The target was a bacterial sulfurtransferase of the TusA family, with this sequence: MKTLKMDIRGQVCPSSLLLVLREINRQHRDLIAGHLRMVILTDNRDATGTVPEAVRNMGVDAVVEKVGGYYRITTQQLKH

The binder was a nanobody, and it started out as: EVQLVESGGGLVQAGESLRLSCAASGSTSGIFMWGWYRQPPGKQREGVAAIFSNGKTIYAESVKGRFAISKANAKNTVYLQMNSLRPEDTAVYYCKVMRPGGEYWGQGTQVTVSS

A model of the two together, with the target as the first chain:
Amino acid sequence: MKTLKMDIRGQVCPSSLLLVLREINRQHRDLIAGHLRMVILTDNRDATGTVPEAVRNMGVDAVVEKVGGYYRITTQQLKH
Amino acid sequence: EVQLVESGGGLVQAGESLRLSCAASGSTSGIFMWGWYRQPPGKQREGVAAIFSNGKTIYAESVKGRFAISKANAKNTVYLQMNSLRPEDTAVYYCKVMRPGGEYWGQGTQVTVSS
Repeated sequence: MKTLKMDIRGQVCPSSLLLVLREINRQHRDLIAGHLRMVILTDNRDATGTVPEAVRNMGVDAVVEKVGGYYRITTQQLKH
Repeated sequence: EVQLVESGGGLVQAGESLRLSCAASGSTSGIFMWGWYRQPPGKQREGVAAIFSNGKTIYAESVKGRFAISKANAKNTVYLQMNSLRPEDTAVYYCKVMRPGGEYWGQGTQVTVSS
């Protein structure tokens, strides 16, 4: 299993968030198959709602963790 | 497949308003994001606003407070209300939708703001 990290801390919305969503959508097949895990680092609270919703709409799950002064969003396969 | 048709562009003076429309047709199920992008003359296409299936909206900092995105689900149409237009808002405006594994673009509508 591969891990793809995207660090968008300090970057301007909406471009940074839209780039993350585009990349998630491009990696759709590998995320569903469990060949890829994505880790997104962001200080934008909007991303903590938007990114998990986007991946769940694709049949993938996401966990959000607050880590000090930022958020870490990690994708995982959807459980039955 | 999804077909998108933008409308509402035109020539206006600075300070005026325009409302863009994007009508979606075809297989529209599964769309989770509706967005507006723009390409200013000689520049790369940039994100302007998006609305998500949960109702969340996001905006470019340069348009916050002036532009508003909304969606009429019954009409499969997304709108961009553009108020207090500036010459730097001059661009071809594109509608985009995303669903799992796919994205679809409209052909674009020209917005020109004269000083």

The site was almost entirely helical. It offered a hydrophobic patch made of target P14, L17, L18 and L21, another around A54 and M58, and polar side chains including N25, D46, T50 and E53. The nanobody laid F32, from its first binding loop, CDR1, against target A54, N57 and M58. CDR2 reached the leucines and both acidic residues, the CDR3 backbone hydrogen-bonded to target N25, and framework residues Y37 and A60 rested on target L18 and P14, respectively.

Residues are numbered sequentially along each chain, not by an antibody scheme. Every structure and binding effect here is a computed prediction, unmeasured and possibly mistaken. Each variant was built on and compared with the best design so far, which I'll call the parent.

The first variant combined M33->F in CDR1 with G102->A in CDR3, and it was predicted to strengthen binding. The methionine had only grazed target L18, whereas the phenylalanine packed against it. Position 102 kept its backbone hydrogen bond to target N25. Better coverage of a greasy leucine seemed the likelier explanation, though the mutations were not tested separately. Both were carried forward.

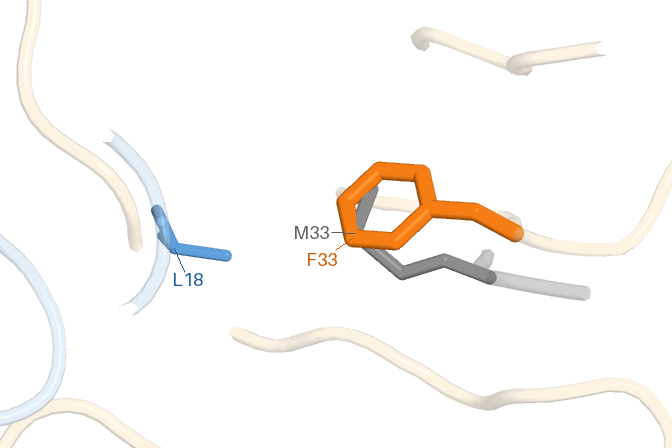
Binder M33->F beside target L18, with the old side chain in gray, the new one in orange and the target in blue. Each close-up shows one of several predicted models, with close polar atoms joined by dashes; only those that persist from model to model count as bonds in the text.

Next came P100->N and E103->R, both in CDR3, a pair predicted to be severely damaging. In the parent, P100 lay against target H28 and M58, and E103 just reached target R22. The variant could not be placed reliably, so there were no new contacts to read. Losing proline's rigidity may have loosened the loop, and one arginine may have repelled the other.

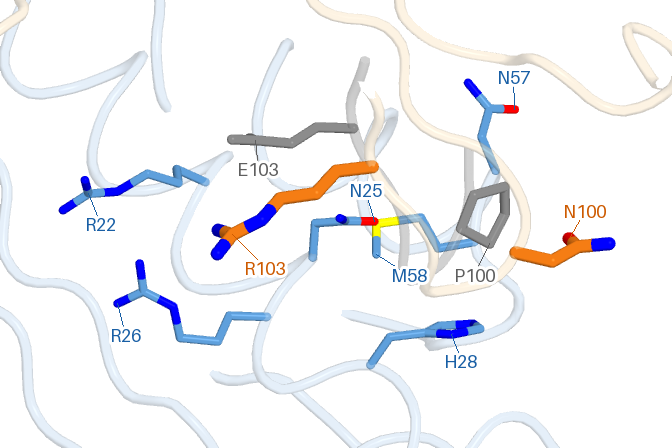
Binder P100->N and E103->R, with target residues including R22, H28 and M58.

With A50->K in CDR2 and P100->L in CDR3, the nanobody was far less likely to bind, by the model. Again no trustworthy bound arrangement emerged. The small A50 had sat at the edge of target L18, plausibly a poor place for a long, charged lysine, and leucine could not constrain the backbone as proline did.

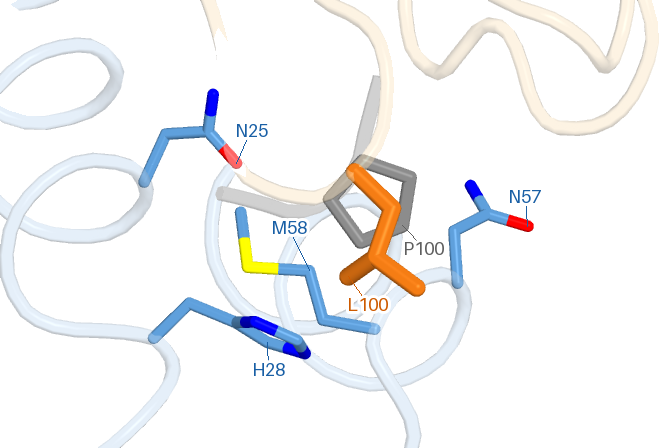
Binder P100->L, laid onto the parent's pose, near target N25, H28, N57 and M58.

Two CDR2 mutations, F52->L and K56->R, were together expected to help. The phenylalanine had contacted target L21 and T50, and the smaller leucine kept only T50, while binder M98 picked up L21. At position 56, lysine's salt bridge to target D46 gave way to arginine packing on target G49, where the lack of a side chain allows a close approach. The surfaces may simply have settled into a better fit. This variant became the parent.

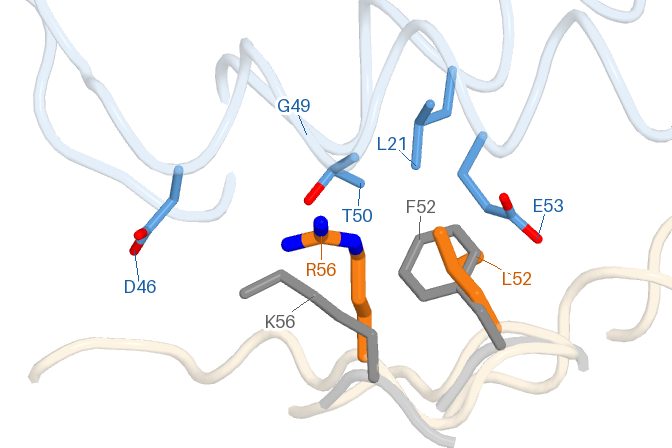
Binder F52->L and K56->R among target L21, D46, G49, T50 and E53.

R56->L in CDR2, paired with P100->D in CDR3, was predicted to weaken binding. The leucine lay on target T50 and E53 instead of G49. The aspartate only brushed target N25 and H28, giving up proline's packing on H28 and M58. Binder M98 gained target R22, but binder R99 lost its backbone bond to N25. A charged carboxylate was probably a poor substitute for a nonpolar ring beside methionine.

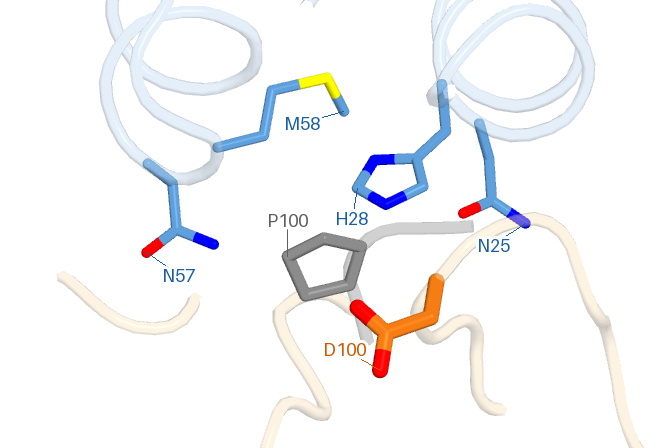
Binder P100->D with target N25, H28, N57 and M58.

The CDR3 mutations R99->S and G101->N were expected to hurt badly. Both positions kept their backbone bonds to target N25, and the asparagine even added bonds to the backbone of target N25 and R26. Elsewhere, though, binder F32 lost target N57 and binder P100 lost target M58. The extra hydrogen bonds apparently did not make up for disturbed packing.

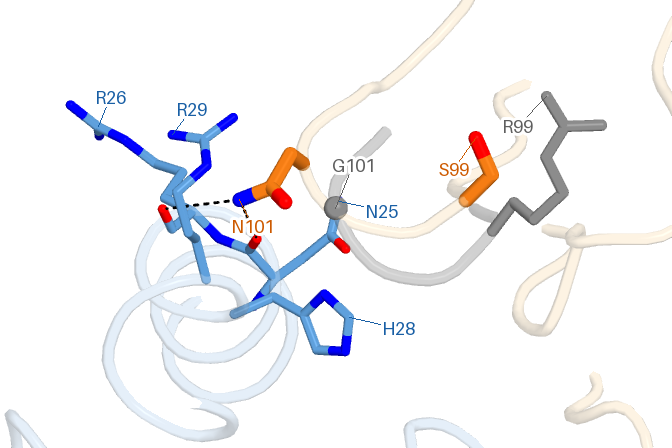
Binder G101->N and R99->S near target N25, R26, H28 and R29.

In CDR2, L52->I with N54->S was predicted to be advantageous. Isoleucine held the same contact with target T50 that leucine had. The asparagine had merely rested against target E53 in this parent, but serine hydrogen-bonded to it, and binder R56 now formed a salt bridge to the same glutamate. A hydroxyl and a positive charge both suit a carboxylate, which could explain the gain. Both mutations passed into the new parent.

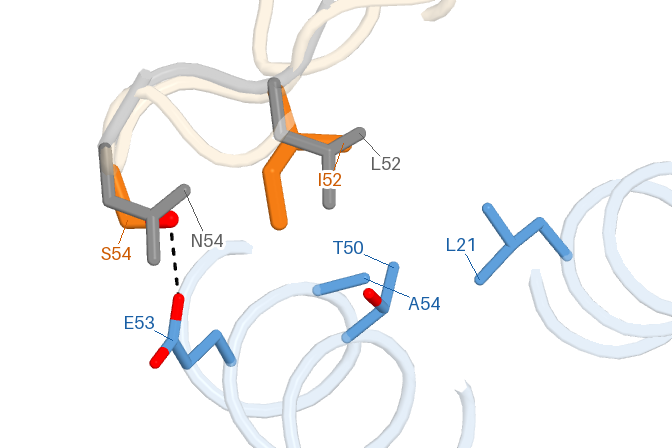
Binder L52->I and N54->S with target L21, T50, E53 and A54.

S54->Y and I58->L, also in CDR2, made binding less likely, by the model. Tyrosine leaned on target E53 and bonded to it through the backbone, replacing serine's side-chain bond. The isoleucine had spanned target P14, L17, L18 and T50, while leucine kept only L17. These two isomers branch at different carbons, so shape may have mattered here as much as hydrophobicity.

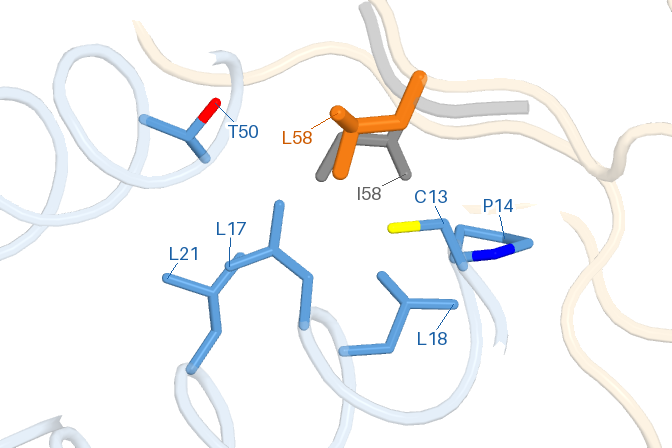
Binder I58->L near target P14, L17, L18 and T50.

Putting isoleucine into CDR3 twice, as P100->I and G101->I, was predicted to weaken binding greatly. Locally, position 100 still met target H28 and M58, and position 101 kept its bond to target N25 and added H28. But binder A102 lost its bond to N25, binder F32 lost target N57, and binder I52 traded target T50 for A54. The proline and glycine may have set a loop shape on which the wider interface depended.

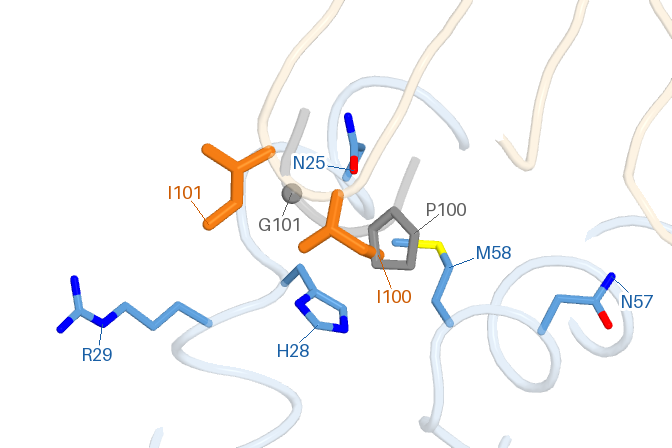
Binder P100->I and G101->I beside target N25, H28, R29, N57 and M58.

F32->Y in CDR1 and A50->I in CDR2 were predicted to be tolerated, with binding about unchanged. Tyrosine preserved the ring's contacts with target N25, A54, N57 and M58 and added a hydrogen bond to N25. Isoleucine packed on target L18, which alanine had hardly reached. However, binder I58 left target P14, L18 and T50 and picked up D46, so gains and losses may have cancelled. The parent stayed.

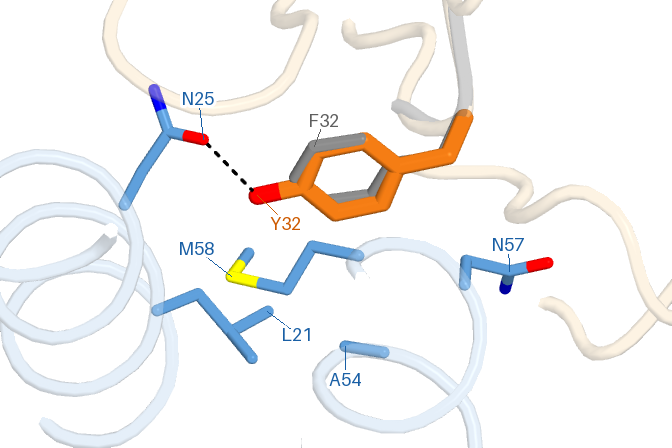
Binder F32->Y with target L21, N25, A54, N57 and M58.

A50->S in CDR2 with R99->Q in CDR3 was expected neither to help nor to hurt. Serine, like alanine, only skimmed target L18. Glutamine kept arginine's hydrogen bond to target N25, which made sense for a bond formed by the backbone. Neither mutation was kept.

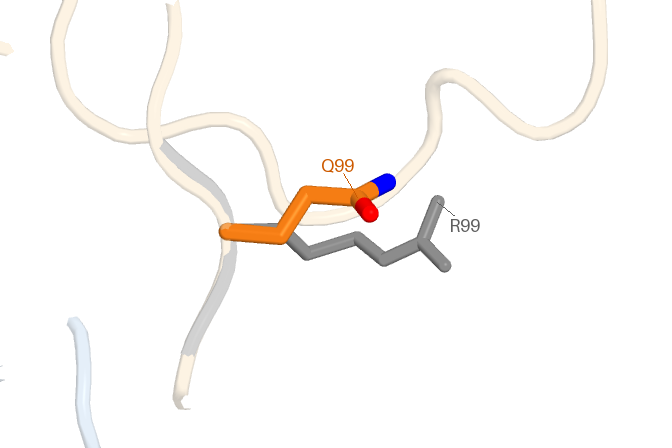
Binder R99->Q, with no target residue close enough to be drawn.

The combination of F32->L in CDR1 and Y59->L in CDR2 was predicted to be highly damaging. Leucine at 32 still reached target N57 and M58 but lost N25 and A54, suggesting that it could not cover what the flat ring had. Y59 had only faint contact with target C13 and P14, and its replacement only with P14, although the tyrosine might also have supported the nanobody's own structure.

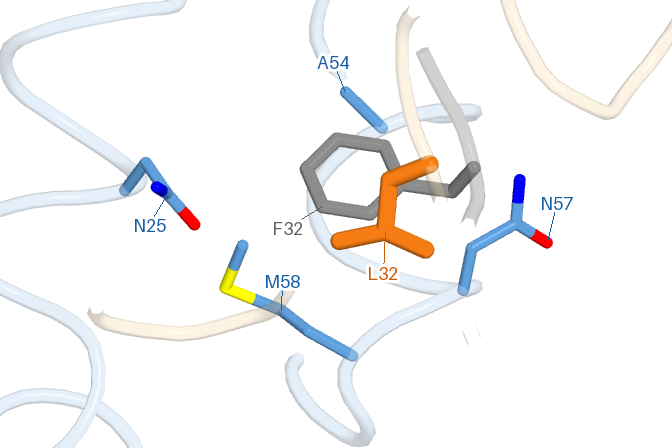
Binder F32->L against target N25, A54, N57 and M58.

S53->F and Y59->H, both in CDR2, were predicted to weaken binding. Phenylalanine packed on target N57, which serine had scarcely met, and histidine kept a glancing contact with target P14 while losing the one with C13. Binder I52 and S54 even gained contacts with target E53. The contacts did not explain this result.

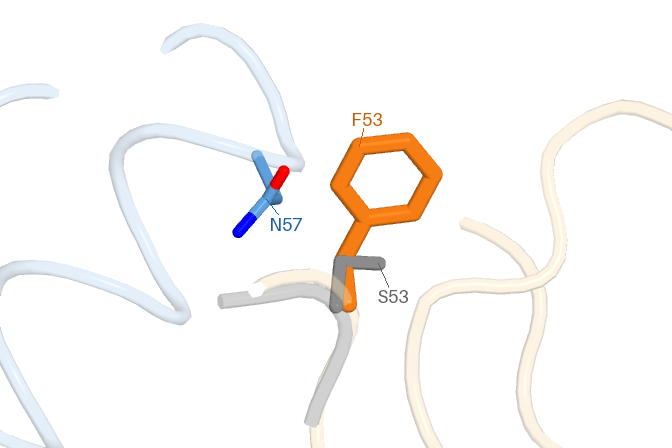
Binder S53->F next to target N57.

A variant carrying S54->E in CDR2 and G101->L in CDR3 was much less likely to bind, by the model. Glutamate bonded to target E53 through its backbone, but replaced serine's hydroxyl with a like charge that was presumably unwelcome. Leucine retained the bond to target N25 and reached H28 and R29. Meanwhile binder F32, I58 and P100 lost target N57, L18 and M58, respectively, echoing the disruption seen with other replacements of this glycine.

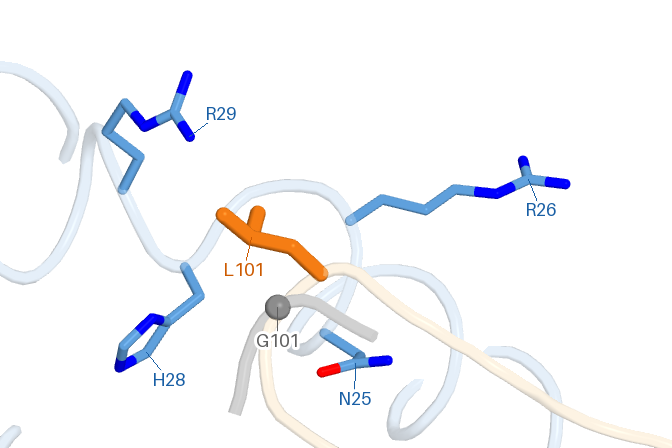
Binder G101->L near target N25, R26, H28 and R29.

R99->F and E103->D, in CDR3, were expected to hurt. The backbone bond from position 99 to target N25 survived, and the shorter aspartate lost glutamate's slight contact with target R22. A weaker charge attraction or an exposed aromatic ring might have been responsible, but such small contact changes left the cause open.

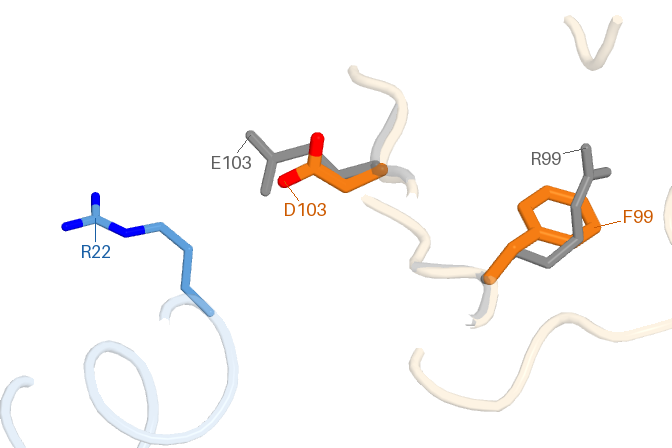
Binder R99->F and E103->D with target R22.

F32->V in CDR1, together with S54->A in CDR2, was predicted to be damaging. Valine, like leucine before it, held target N57 and M58 but not N25 or A54. Alanine, lacking serine's hydroxyl, lost the hydrogen bond to target E53 and hardly touched it. Either loss could have accounted for the decline.

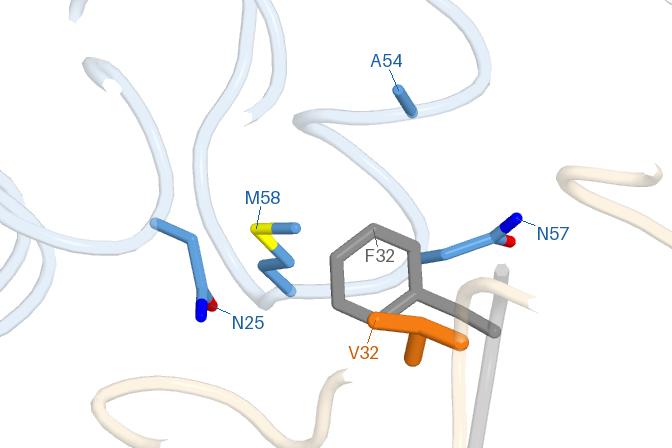
Binder F32->V beside target N25, A54, N57 and M58.

The CDR2 pair A50->Q and I58->L was predicted to weaken binding sharply. Where alanine had grazed target L18, glutamine hovered near P14, L17, L21 and T50 without packing firmly on any. Leucine at 58 kept target P14 and L17 and gained D46, but lost L18 and T50. A long polar side chain probably suited this hydrophobic patch poorly, as the earlier lysine had suggested.

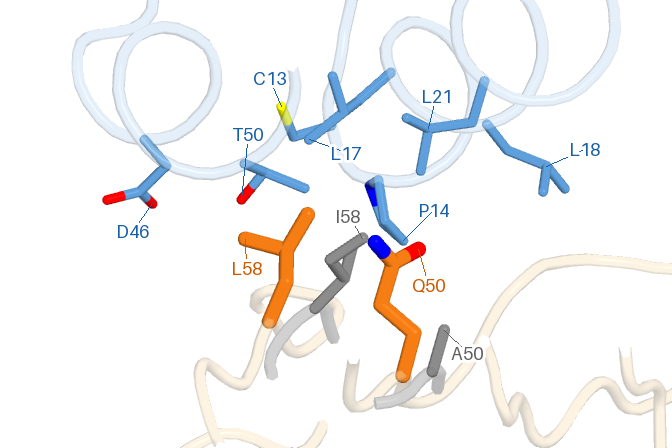
Binder I58->L and A50->Q among target P14, L17, L18, L21, D46 and T50.

The best design overall was therefore the seventh variant, which carried M33->F, F52->I (by way of leucine), N54->S, K56->R and G102->A. By the model, it was far more likely to bind than the starting nanobody, and its interface was predicted with confidence.

Its sequence was: EVQLVESGGGLVQAGESLRLSCAASGSTSGIFFWGWYRQPPGKQREGVAAIISSGRTIYAESVKGRFAISKANAKNTVYLQMNSLRPEDTAVYYCKVMRPGAEYWGQGTQVTVSS

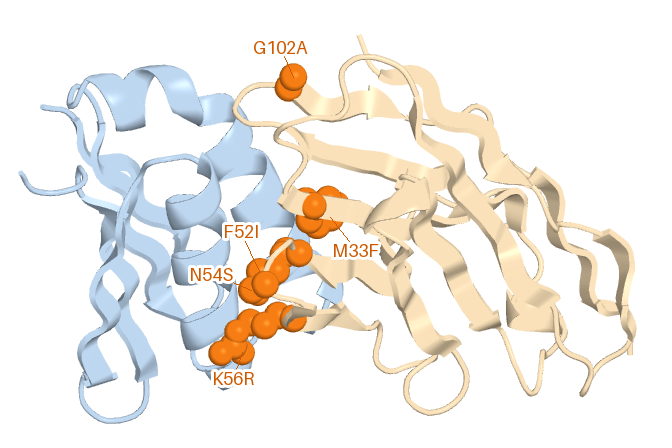
The whole final complex, with the target in pale blue, the binder in pale orange and the side chains that differ from the start as orange spheres.

So what did this target want? Because mutations always came in pairs, preferences at single positions remain inferences. The predictions favored an aromatic ring at binder position 32, spanning target N25, A54, N57 and M58. They favored hydrophobic cover for the target's P14 and leucines, supplied by binder F33, Y37, I58, A60 and M98, with binder I52 on target T50. Target E53 was best served by a small hydrogen-bond donor at binder position 54 and an arginine at 56. In CDR3, the favored loop kept P100 against target H28 and M58, retained G101, and offered the backbone of positions 99, 101 and 102 to target N25.

The predictions argued against replacing that proline or glycine, against aliphatic residues at binder position 32, and against long polar or charged ones at 50. Variants with leucine at 58, or without the binder's S54, Y59 or E103, also fared worse. Above all, they favored preserving the fit across the whole site, since new contacts in one place often came with losses in another.